User: The target is a bacterial DUF433 domain-containing protein: MNLLDRIVVVPDVRFGKPCVRGTRITVGDVLGYLAGGMSEDEILQDFPQLERDDIRACLASRSRL

The starting antibody Fv, numbered sequentially along each chain: VH: QVQLVQSGAEVKKPGSSVKVSCKASGGTKNKGAISWVRQAPGQGLEWMGWIIPSVGFTNYAQKFQGRVIITADESSNTAYMELNSLKSEDTAVYYCAKPPPKTKKVSRRDINLPLAIWGQGTMVTVSS VL: DIVLTQTPLSLPVSLGDQASISCRSSQSVLEGGGYSFLHWYLQKPGQSPKLLIYKVSNRDSGVPDRFSGSGSGTDFTLKISRVEAEDLGVYFCSQVDYGPRYTFGAGTKLELK

Predicted structure:
Amino acid sequence: MNLLDRIVVVPDVRFGKPCVRGTRITVGDVLGYLAGGMSEDEILQDFPQLERDDIRACLASRSRL
Amino acid sequence: QVQLVQSGAEVKKPGSSVKVSCKASGGTKNKGAISWVRQAPGQGLEWMGWIIPSVGFTNYAQKFQGRVIITADESSNTAYMELNSLKSEDTAVYYCAKPPPKTKKVSRRDINLPLAIWGQGTMVTVSS
Amino acid sequence: DIVLTQTPLSLPVSLGDQASISCRSSQSVLEGGGYSFLHWYLQKPGQSPKLLIYKVSNRDSGVPDRFSGSGSGTDFTLKISRVEAEDLGVYFCSQVDYGPRYTFGAGTKLELK
């Protein structure tokens, strides 16, 4: 499964915003954490439902926009 | 306390490019996004974009897409904003700015944070 | 893009007056059950902007309690209970959207009559 398969849109979840598969955490949330100064390690510590490749998927999905 | 110190004023001709630097000092690490905001004389604030230096990811305002290049050198704690194809309308003070450091009041889980730390500004004048 | 409309653009006051500045968003700045990402800045003459209030109503460190922010949805207000000389300058509202991307209102100049 490639990196972008980790990002899904479910219409009734977070107003249809792209989320990490199996979570209610949006791509925008992850980018906001990074922009606010969290490291990838701190994100993974605070959100155990995420894997490092989920963070990378968020970055990759926004790079295509 | 983190301080942002910018490069000096510049005078440019139309059609040229300018590259403004923004060096972070103080604090232990240069975390989070560094934004660039400009202000034309007597006018309001206009966000241009940001970079997250640790991952090299950039986000640009649509108005500046294709003309602005924001980069960072993490080893020197310096971000750069390059604006190409300058016009007289680009005459402005250019600021770099950062979100607040994490504190008791600002949780590390907070997102979409304000711009709490601002550089002193760099005047760029574009004239014939 | 979200457009922020500030009113008034110029607000002449006498020292000691109460002042009220409005910021209206073209779209709601609330994200489904999340916090409002509406912030206020003050730019004094010859200075860089300074953060005043974040997330609608939270004063930044060192901001006097005569400053208060309120609002929700598309309508937000900054109030100054008793204007002092150090409060003069231009006030900007700003939003950070889901992207995160920043926009600013056009500014409100608080000045003496």

Reply: All structures and binding changes here are computed predictions, not measurements.

User: Does heavy-chain V55T + L113F strengthen, weaken or preserve binding?

Reply: It weakens it greatly, by this estimate. Heavy-chain Val55 grazes target Glu40 and Leu59, and Leu113 grazes target Gly36. The mutant has no reliable pose. A phenyl ring may crowd the target helix, but either edit could be responsible. The starting design remains the current lead.

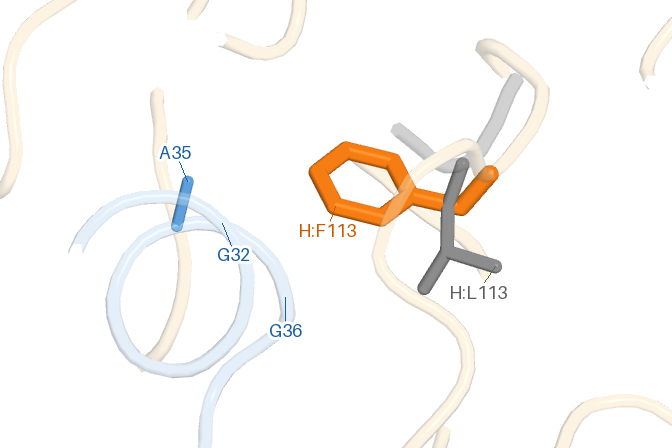
Heavy-chain L113F near target Gly32, Ala35 and Gly36, with the old side chain gray, the new one orange and target residues blue. These views use one predicted model apiece and draw its polar contacts as dashes; some don't hold up in repeat predictions, and the text doesn't count them.

User: Would heavy-chain G32D be worth keeping?

Reply: Not especially; predicted binding barely changes. This CDR-H1 glycine skims target Leu34 through Gly37, and aspartate hydrogen-bonds to the Gly37 backbone. Light-chain Glu31 gains a salt bridge with target Arg14, while light-chain Pro100 trades target Leu31 for Ala35. None of this brings a net benefit.

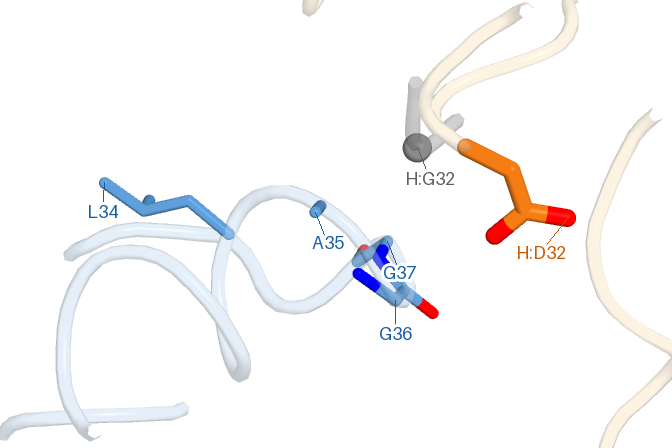
Heavy-chain G32D beside target Leu34 through Gly37.

User: How does heavy-chain R109Y alter recognition of the target?

Reply: Predicted recognition is essentially unchanged. Arg109, in CDR-H3, forms a salt bridge with target Asp46 and rests against Phe47. Tyrosine only brushes target Asp29 and Tyr33 in a shifted pose, and heavy-chain Arg108 loses its bridge to target Glu42. These charge pairs seem dispensable.

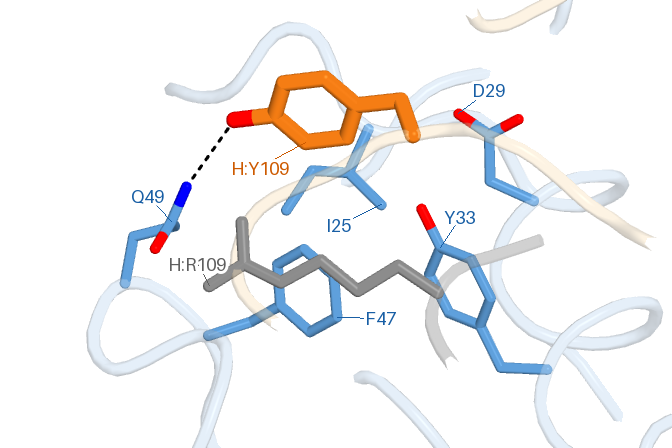
Heavy-chain R109Y near target Asp29, Tyr33 and Phe47, with the old binder laid onto the new pose.

User: Does the binder do better with heavy-chain L113R + light-chain Y98K?

Reply: No, it is predicted to bind far worse. Light-chain Tyr98 lies against target Lys17, Thr26 and Gly28 and hydrogen-bonds to Thr26, while heavy-chain Leu113 sits by target Gly36. No dependable pose emerges for the mutant. Lysine might repel target Lys17, or arginine might fit poorly against the helix.

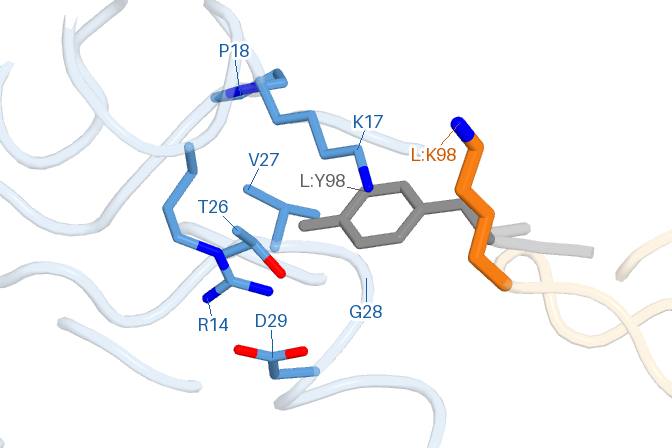
Light-chain Y98K near target Arg14, Lys17, Thr26 and Gly28.

User: Is heavy-chain R108F + R109Y a favourable change?

Reply: It is predicted to be neutral. Both arginines form salt bridges with target Asp46, and Arg108 also pairs with target Glu42. In a shifted pose, Phe108 settles against target Ile25 and Phe47, and Tyr109 against target Arg14 and Arg24. Aromatic packing may make up for the lost bridges.

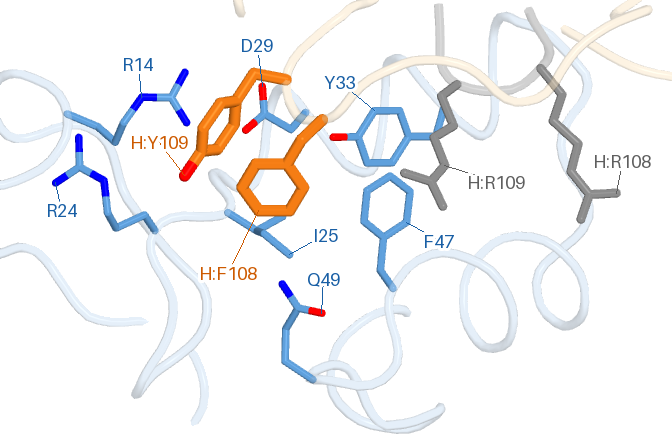
Heavy-chain R108F + R109Y near target Arg14, Arg24, Ile25 and Phe47, with the old binder laid onto the new pose.

User: What is your estimate for heavy-chain G32R?

Reply: Binding weakens, by this estimate. Glycine lies close to the end of the target helix at Gly36, and with arginine the model cannot place the binder confidently. Since aspartate is tolerated, the trouble is probably arginine's length or positive charge.

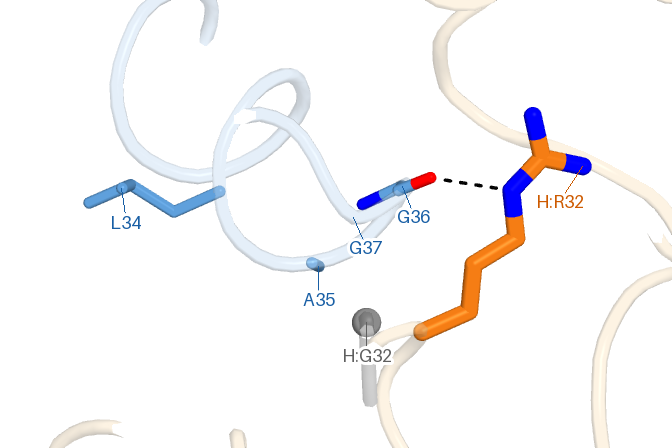
Heavy-chain G32R beside target Leu34 through Gly37.

User: Would light-chain G34P + G99D be worth adopting?

Reply: Yes, predicted binding improves, and this mutant becomes the current lead. Light-chain position 34 makes no steady contact as glycine or proline. Gly99, in CDR-L3, only grazes target Leu31 and Arg62, whereas Asp99 forms a salt bridge and a backbone hydrogen bond with Arg62. Light-chain Glu31 also gains packing against target Phe15. The new charge pair is a plausible cause, though both edits arrive together.

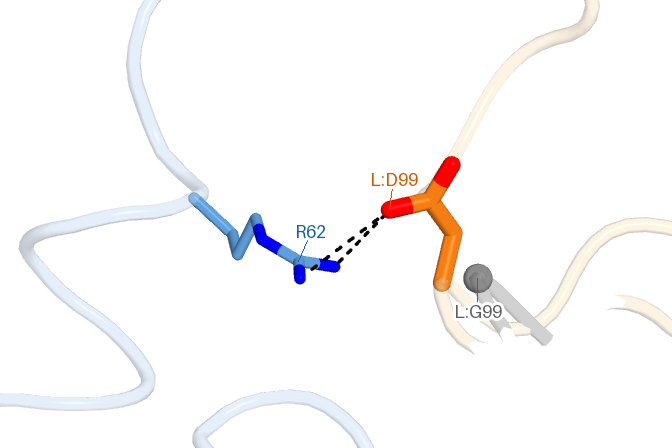
Light-chain G99D beside target Arg62.

User: How does reverting with light-chain D99G alter recognition?

Reply: Predicted recognition worsens. The bonds to target Arg62 disappear, leaving glycine just brushing target Leu31. A new salt bridge from heavy-chain Lys102 to target Glu42 does not compensate. Light-chain Pro34 is still present, so this isolates the value of Asp99, which stays.

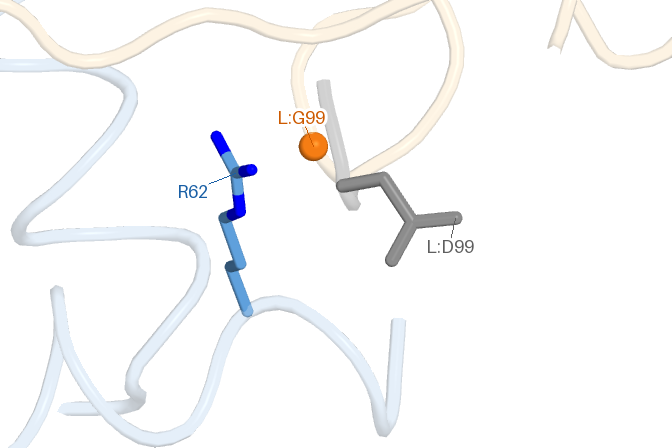
Light-chain D99G beside target Arg62.

User: Is binding better with heavy-chain F57Y + light-chain Y98R?

Reply: No, worse in the prediction. Heavy-chain Tyr57 keeps phenylalanine's contacts with target Leu31, Leu59 and Arg62. Light-chain Arg98 gives up tyrosine's packing on target Lys17 and pairs with target Asp29, but also approaches target Arg14. Repulsion there would fit the earlier lysine mutant, although neither basic residue is tested alone.

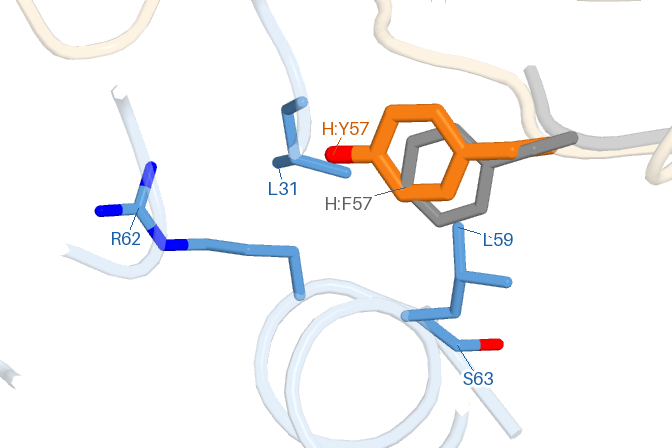
Heavy-chain F57Y against target Leu31, Leu59 and Arg62.

User: Is light-chain E31Y + G32V favourable?

Reply: No, it is predicted to be strongly unfavourable. Glu31, in CDR-L1, forms salt bridges with target Arg14 and Lys17 and rests against Phe15, which light-chain Gly32 also grazes. Neither replacement holds a steady contact. Losing the acid opposite this basic patch probably matters, and valine may also strain the loop.

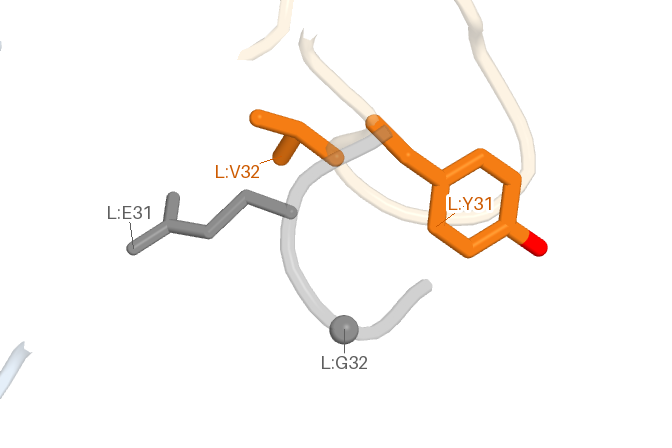
Light-chain E31Y + G32V, with the old binder laid onto the new pose and no target residue close enough to draw.

User: Does heavy-chain A33S + I52R strengthen, weaken or preserve binding?

Reply: It weakens it sharply, by this estimate. Heavy-chain Ala33 meets target Ala35 through packing and a backbone-to-backbone hydrogen bond, while Ile52 covers target Leu34 and Ala35. The mutant yields no trustworthy pose. Polar or charged groups plausibly suit this nonpolar patch poorly.

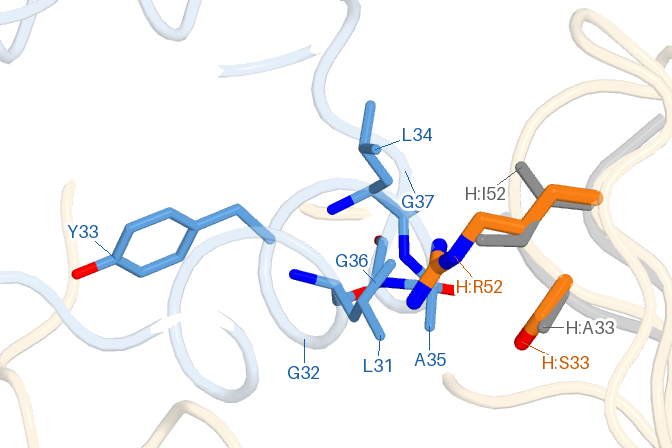
Heavy-chain A33S + I52R near target Leu34 and Ala35, with the mutant laid onto the earlier pose.

User: Would heavy-chain N30D + I52F be worth keeping?

Reply: No, predicted binding declines steeply. Asn30 has no steady target contact to lose, which points tentatively to the replacement of Ile52. Phenylalanine is hydrophobic too, but may be too bulky against target Leu34 and Ala35. The pose is too uncertain to confirm that.

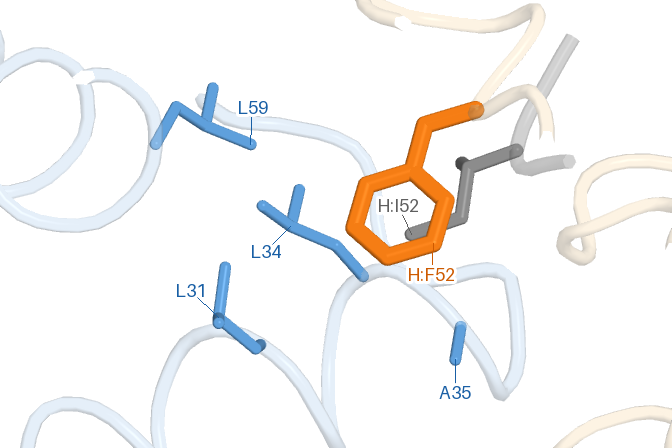
Heavy-chain I52F near target Leu31, Leu34, Ala35 and Leu59.

User: How does heavy-chain I52F + light-chain P100F alter recognition?

Reply: Predicted recognition worsens greatly. Heavy-chain Phe52 keeps isoleucine's contacts and reaches target Leu59. Light-chain Phe100 extends proline's contact with target Leu31 to Gly32 and Ala35. However, the pose shifts, and heavy-chain Phe57 loses target Leu31 and Arg62. The larger rings may gain local contacts by displacing the rest of the interface.

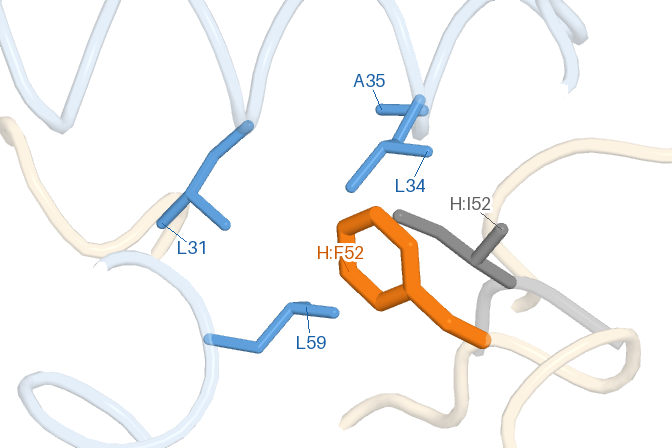
Heavy-chain I52F beside target Leu31, Leu34, Ala35 and Leu59.

User: Does the binder do better with heavy-chain I52D + R109I?

Reply: No, it is predicted to bind much worse. Ile52's packing on target Leu34 and Ala35 and Arg109's bridge to target Asp46 are both at stake, and no convincing pose results. Because heavy-chain position 109 tolerates tyrosine in the starting design, an acid on the nonpolar patch is the likelier problem.

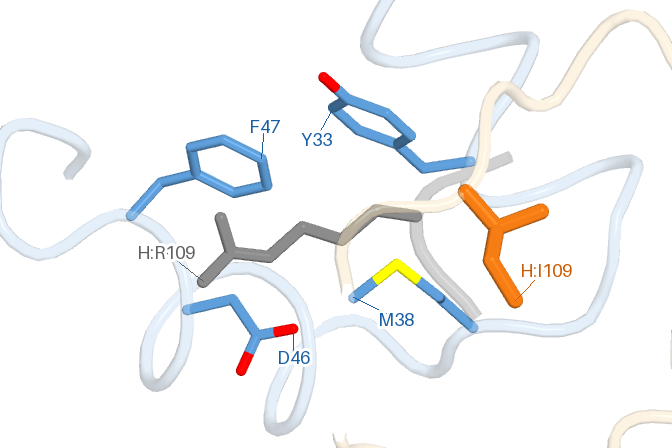
Heavy-chain R109I near target Asp46 and Phe47, with the mutant laid onto the earlier pose.

User: Is heavy-chain G32T + A33P a favourable change?

Reply: No, it is strongly unfavourable in the prediction. Threonine, like glycine, only skims the target around Gly36. Proline still touches target Ala35 but lacks a backbone NH, and alanine's hydrogen bond disappears. Heavy-chain Ile52 also loses Ala35. The missing bond is a plausible cause, though threonine may contribute.

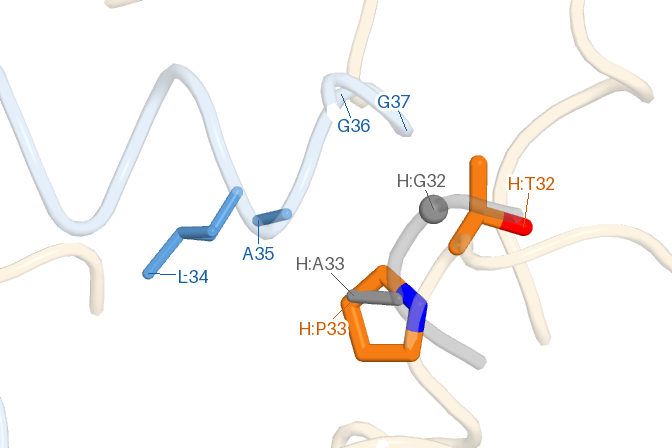
Heavy-chain G32T + A33P beside target Leu34 through Gly37.

User: What is your estimate for heavy-chain D110E + light-chain G32R?

Reply: Binding weakens, by this estimate. Heavy-chain Asp110 grazes target Gly32, while glutamate makes no steady contact. Light-chain Arg32 replaces glycine's faint contact with target Phe15 with a salt bridge to target Asp29. Meanwhile, light-chain Glu31 loses its packing on Phe15 and its bridge to target Lys17, possibly a poor trade.

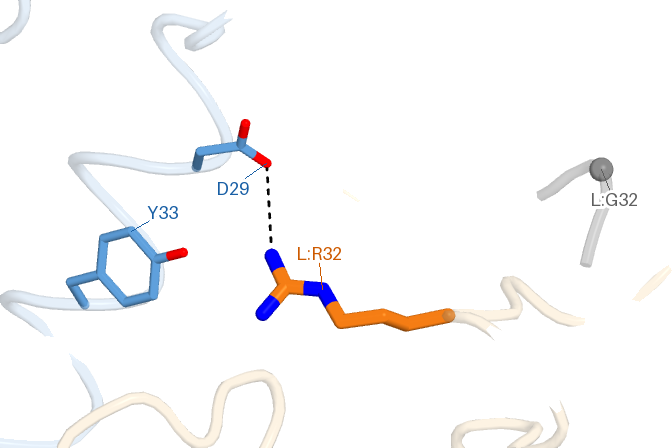
Light-chain G32R near target Asp29 and Tyr33, with the old binder laid onto the new pose.

User: Would light-chain E31L be worth adopting?

Reply: No, predicted binding declines. Leucine keeps neither glutamate's salt bridges with target Arg14 and Lys17 nor its packing on Phe15. This single edit isolates Glu31 and suggests that a hydrophobic side chain cannot stand in for the acid on this basic loop.

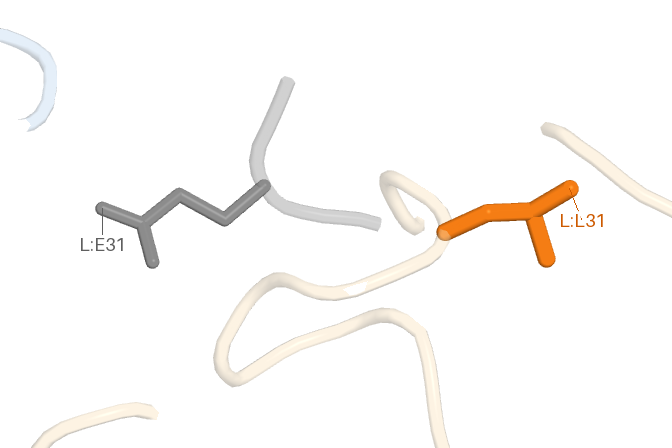
Light-chain E31L, with the old binder laid onto the new pose and no target residue close enough to draw.

User: How does heavy-chain L113I alter recognition?

Reply: Predicted recognition improves, making this mutant the current lead. Leucine grazes target Gly36, and isoleucine lightly touches Gly32 and Ala35 as well. Heavy-chain Trp50, Val55 and Lys102 gain packing on target Ala35, Glu40 and Gly37 respectively, while heavy-chain Arg108 lets go of target Met38 and Glu42. Isoleucine's own contacts are too faint to explain the gain, but branching nearer the backbone may help the surrounding loops settle.

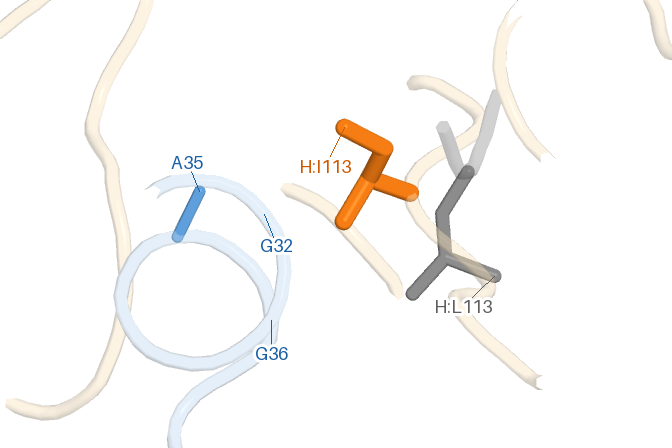
Heavy-chain L113I beside target Gly32, Ala35 and Gly36.

User: Which design is best overall?

Reply: The one carrying light-chain G34P + G99D and heavy-chain L113I. It has a confidently modelled interface and is predicted to bind far better than the start.

Its sequence: VH: QVQLVQSGAEVKKPGSSVKVSCKASGGTKNKGAISWVRQAPGQGLEWMGWIIPSVGFTNYAQKFQGRVIITADESSNTAYMELNSLKSEDTAVYYCAKPPPKTKKVSRRDINIPLAIWGQGTMVTVSS VL: DIVLTQTPLSLPVSLGDQASISCRSSQSVLEGGPYSFLHWYLQKPGQSPKLLIYKVSNRDSGVPDRFSGSGSGTDFTLKISRVEAEDLGVYFCSQVDYDPRYTFGAGTKLELK

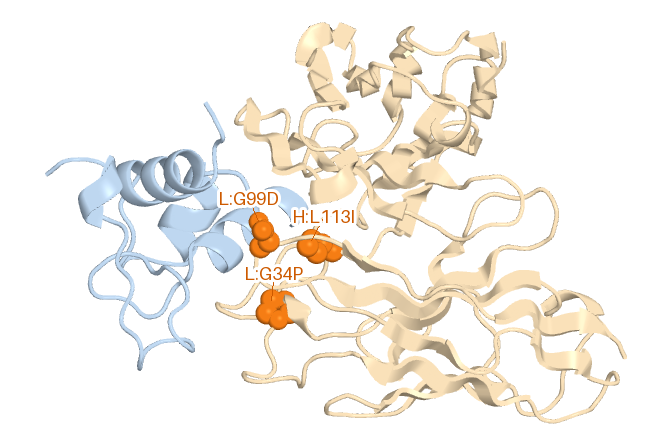
The whole final complex, with the target pale blue, the binder pale orange and side chains that differ from the start as orange spheres.

User: What does this target want from a binder?

Reply: The predictions favour a close, mostly nonpolar fit around the target helix spanning Leu31 to Gly36. Heavy-chain Ala33 supplies a backbone hydrogen bond, with heavy-chain Trp50, Ile52, Phe57 and Ile111 and light-chain Pro100 packing around it. Isoleucine is preferred to leucine at heavy-chain 113.

They also favour acids facing the target's basic residues: light-chain Asp99 at Arg62, and light-chain Glu31 by the Arg14 to Lys17 loop, although Glu31 retains only its Phe15 packing in the final model. The salt bridges of heavy-chain Arg108 and Arg109 appear replaceable.

The predictions disfavour arginine at heavy-chain 32 and leucine at light-chain 31. On evidence from paired edits only, they also argue against aromatic or charged residues at heavy-chain 52 and 113, proline at heavy-chain 33, and a positive charge replacing light-chain Tyr98 beside target Lys17.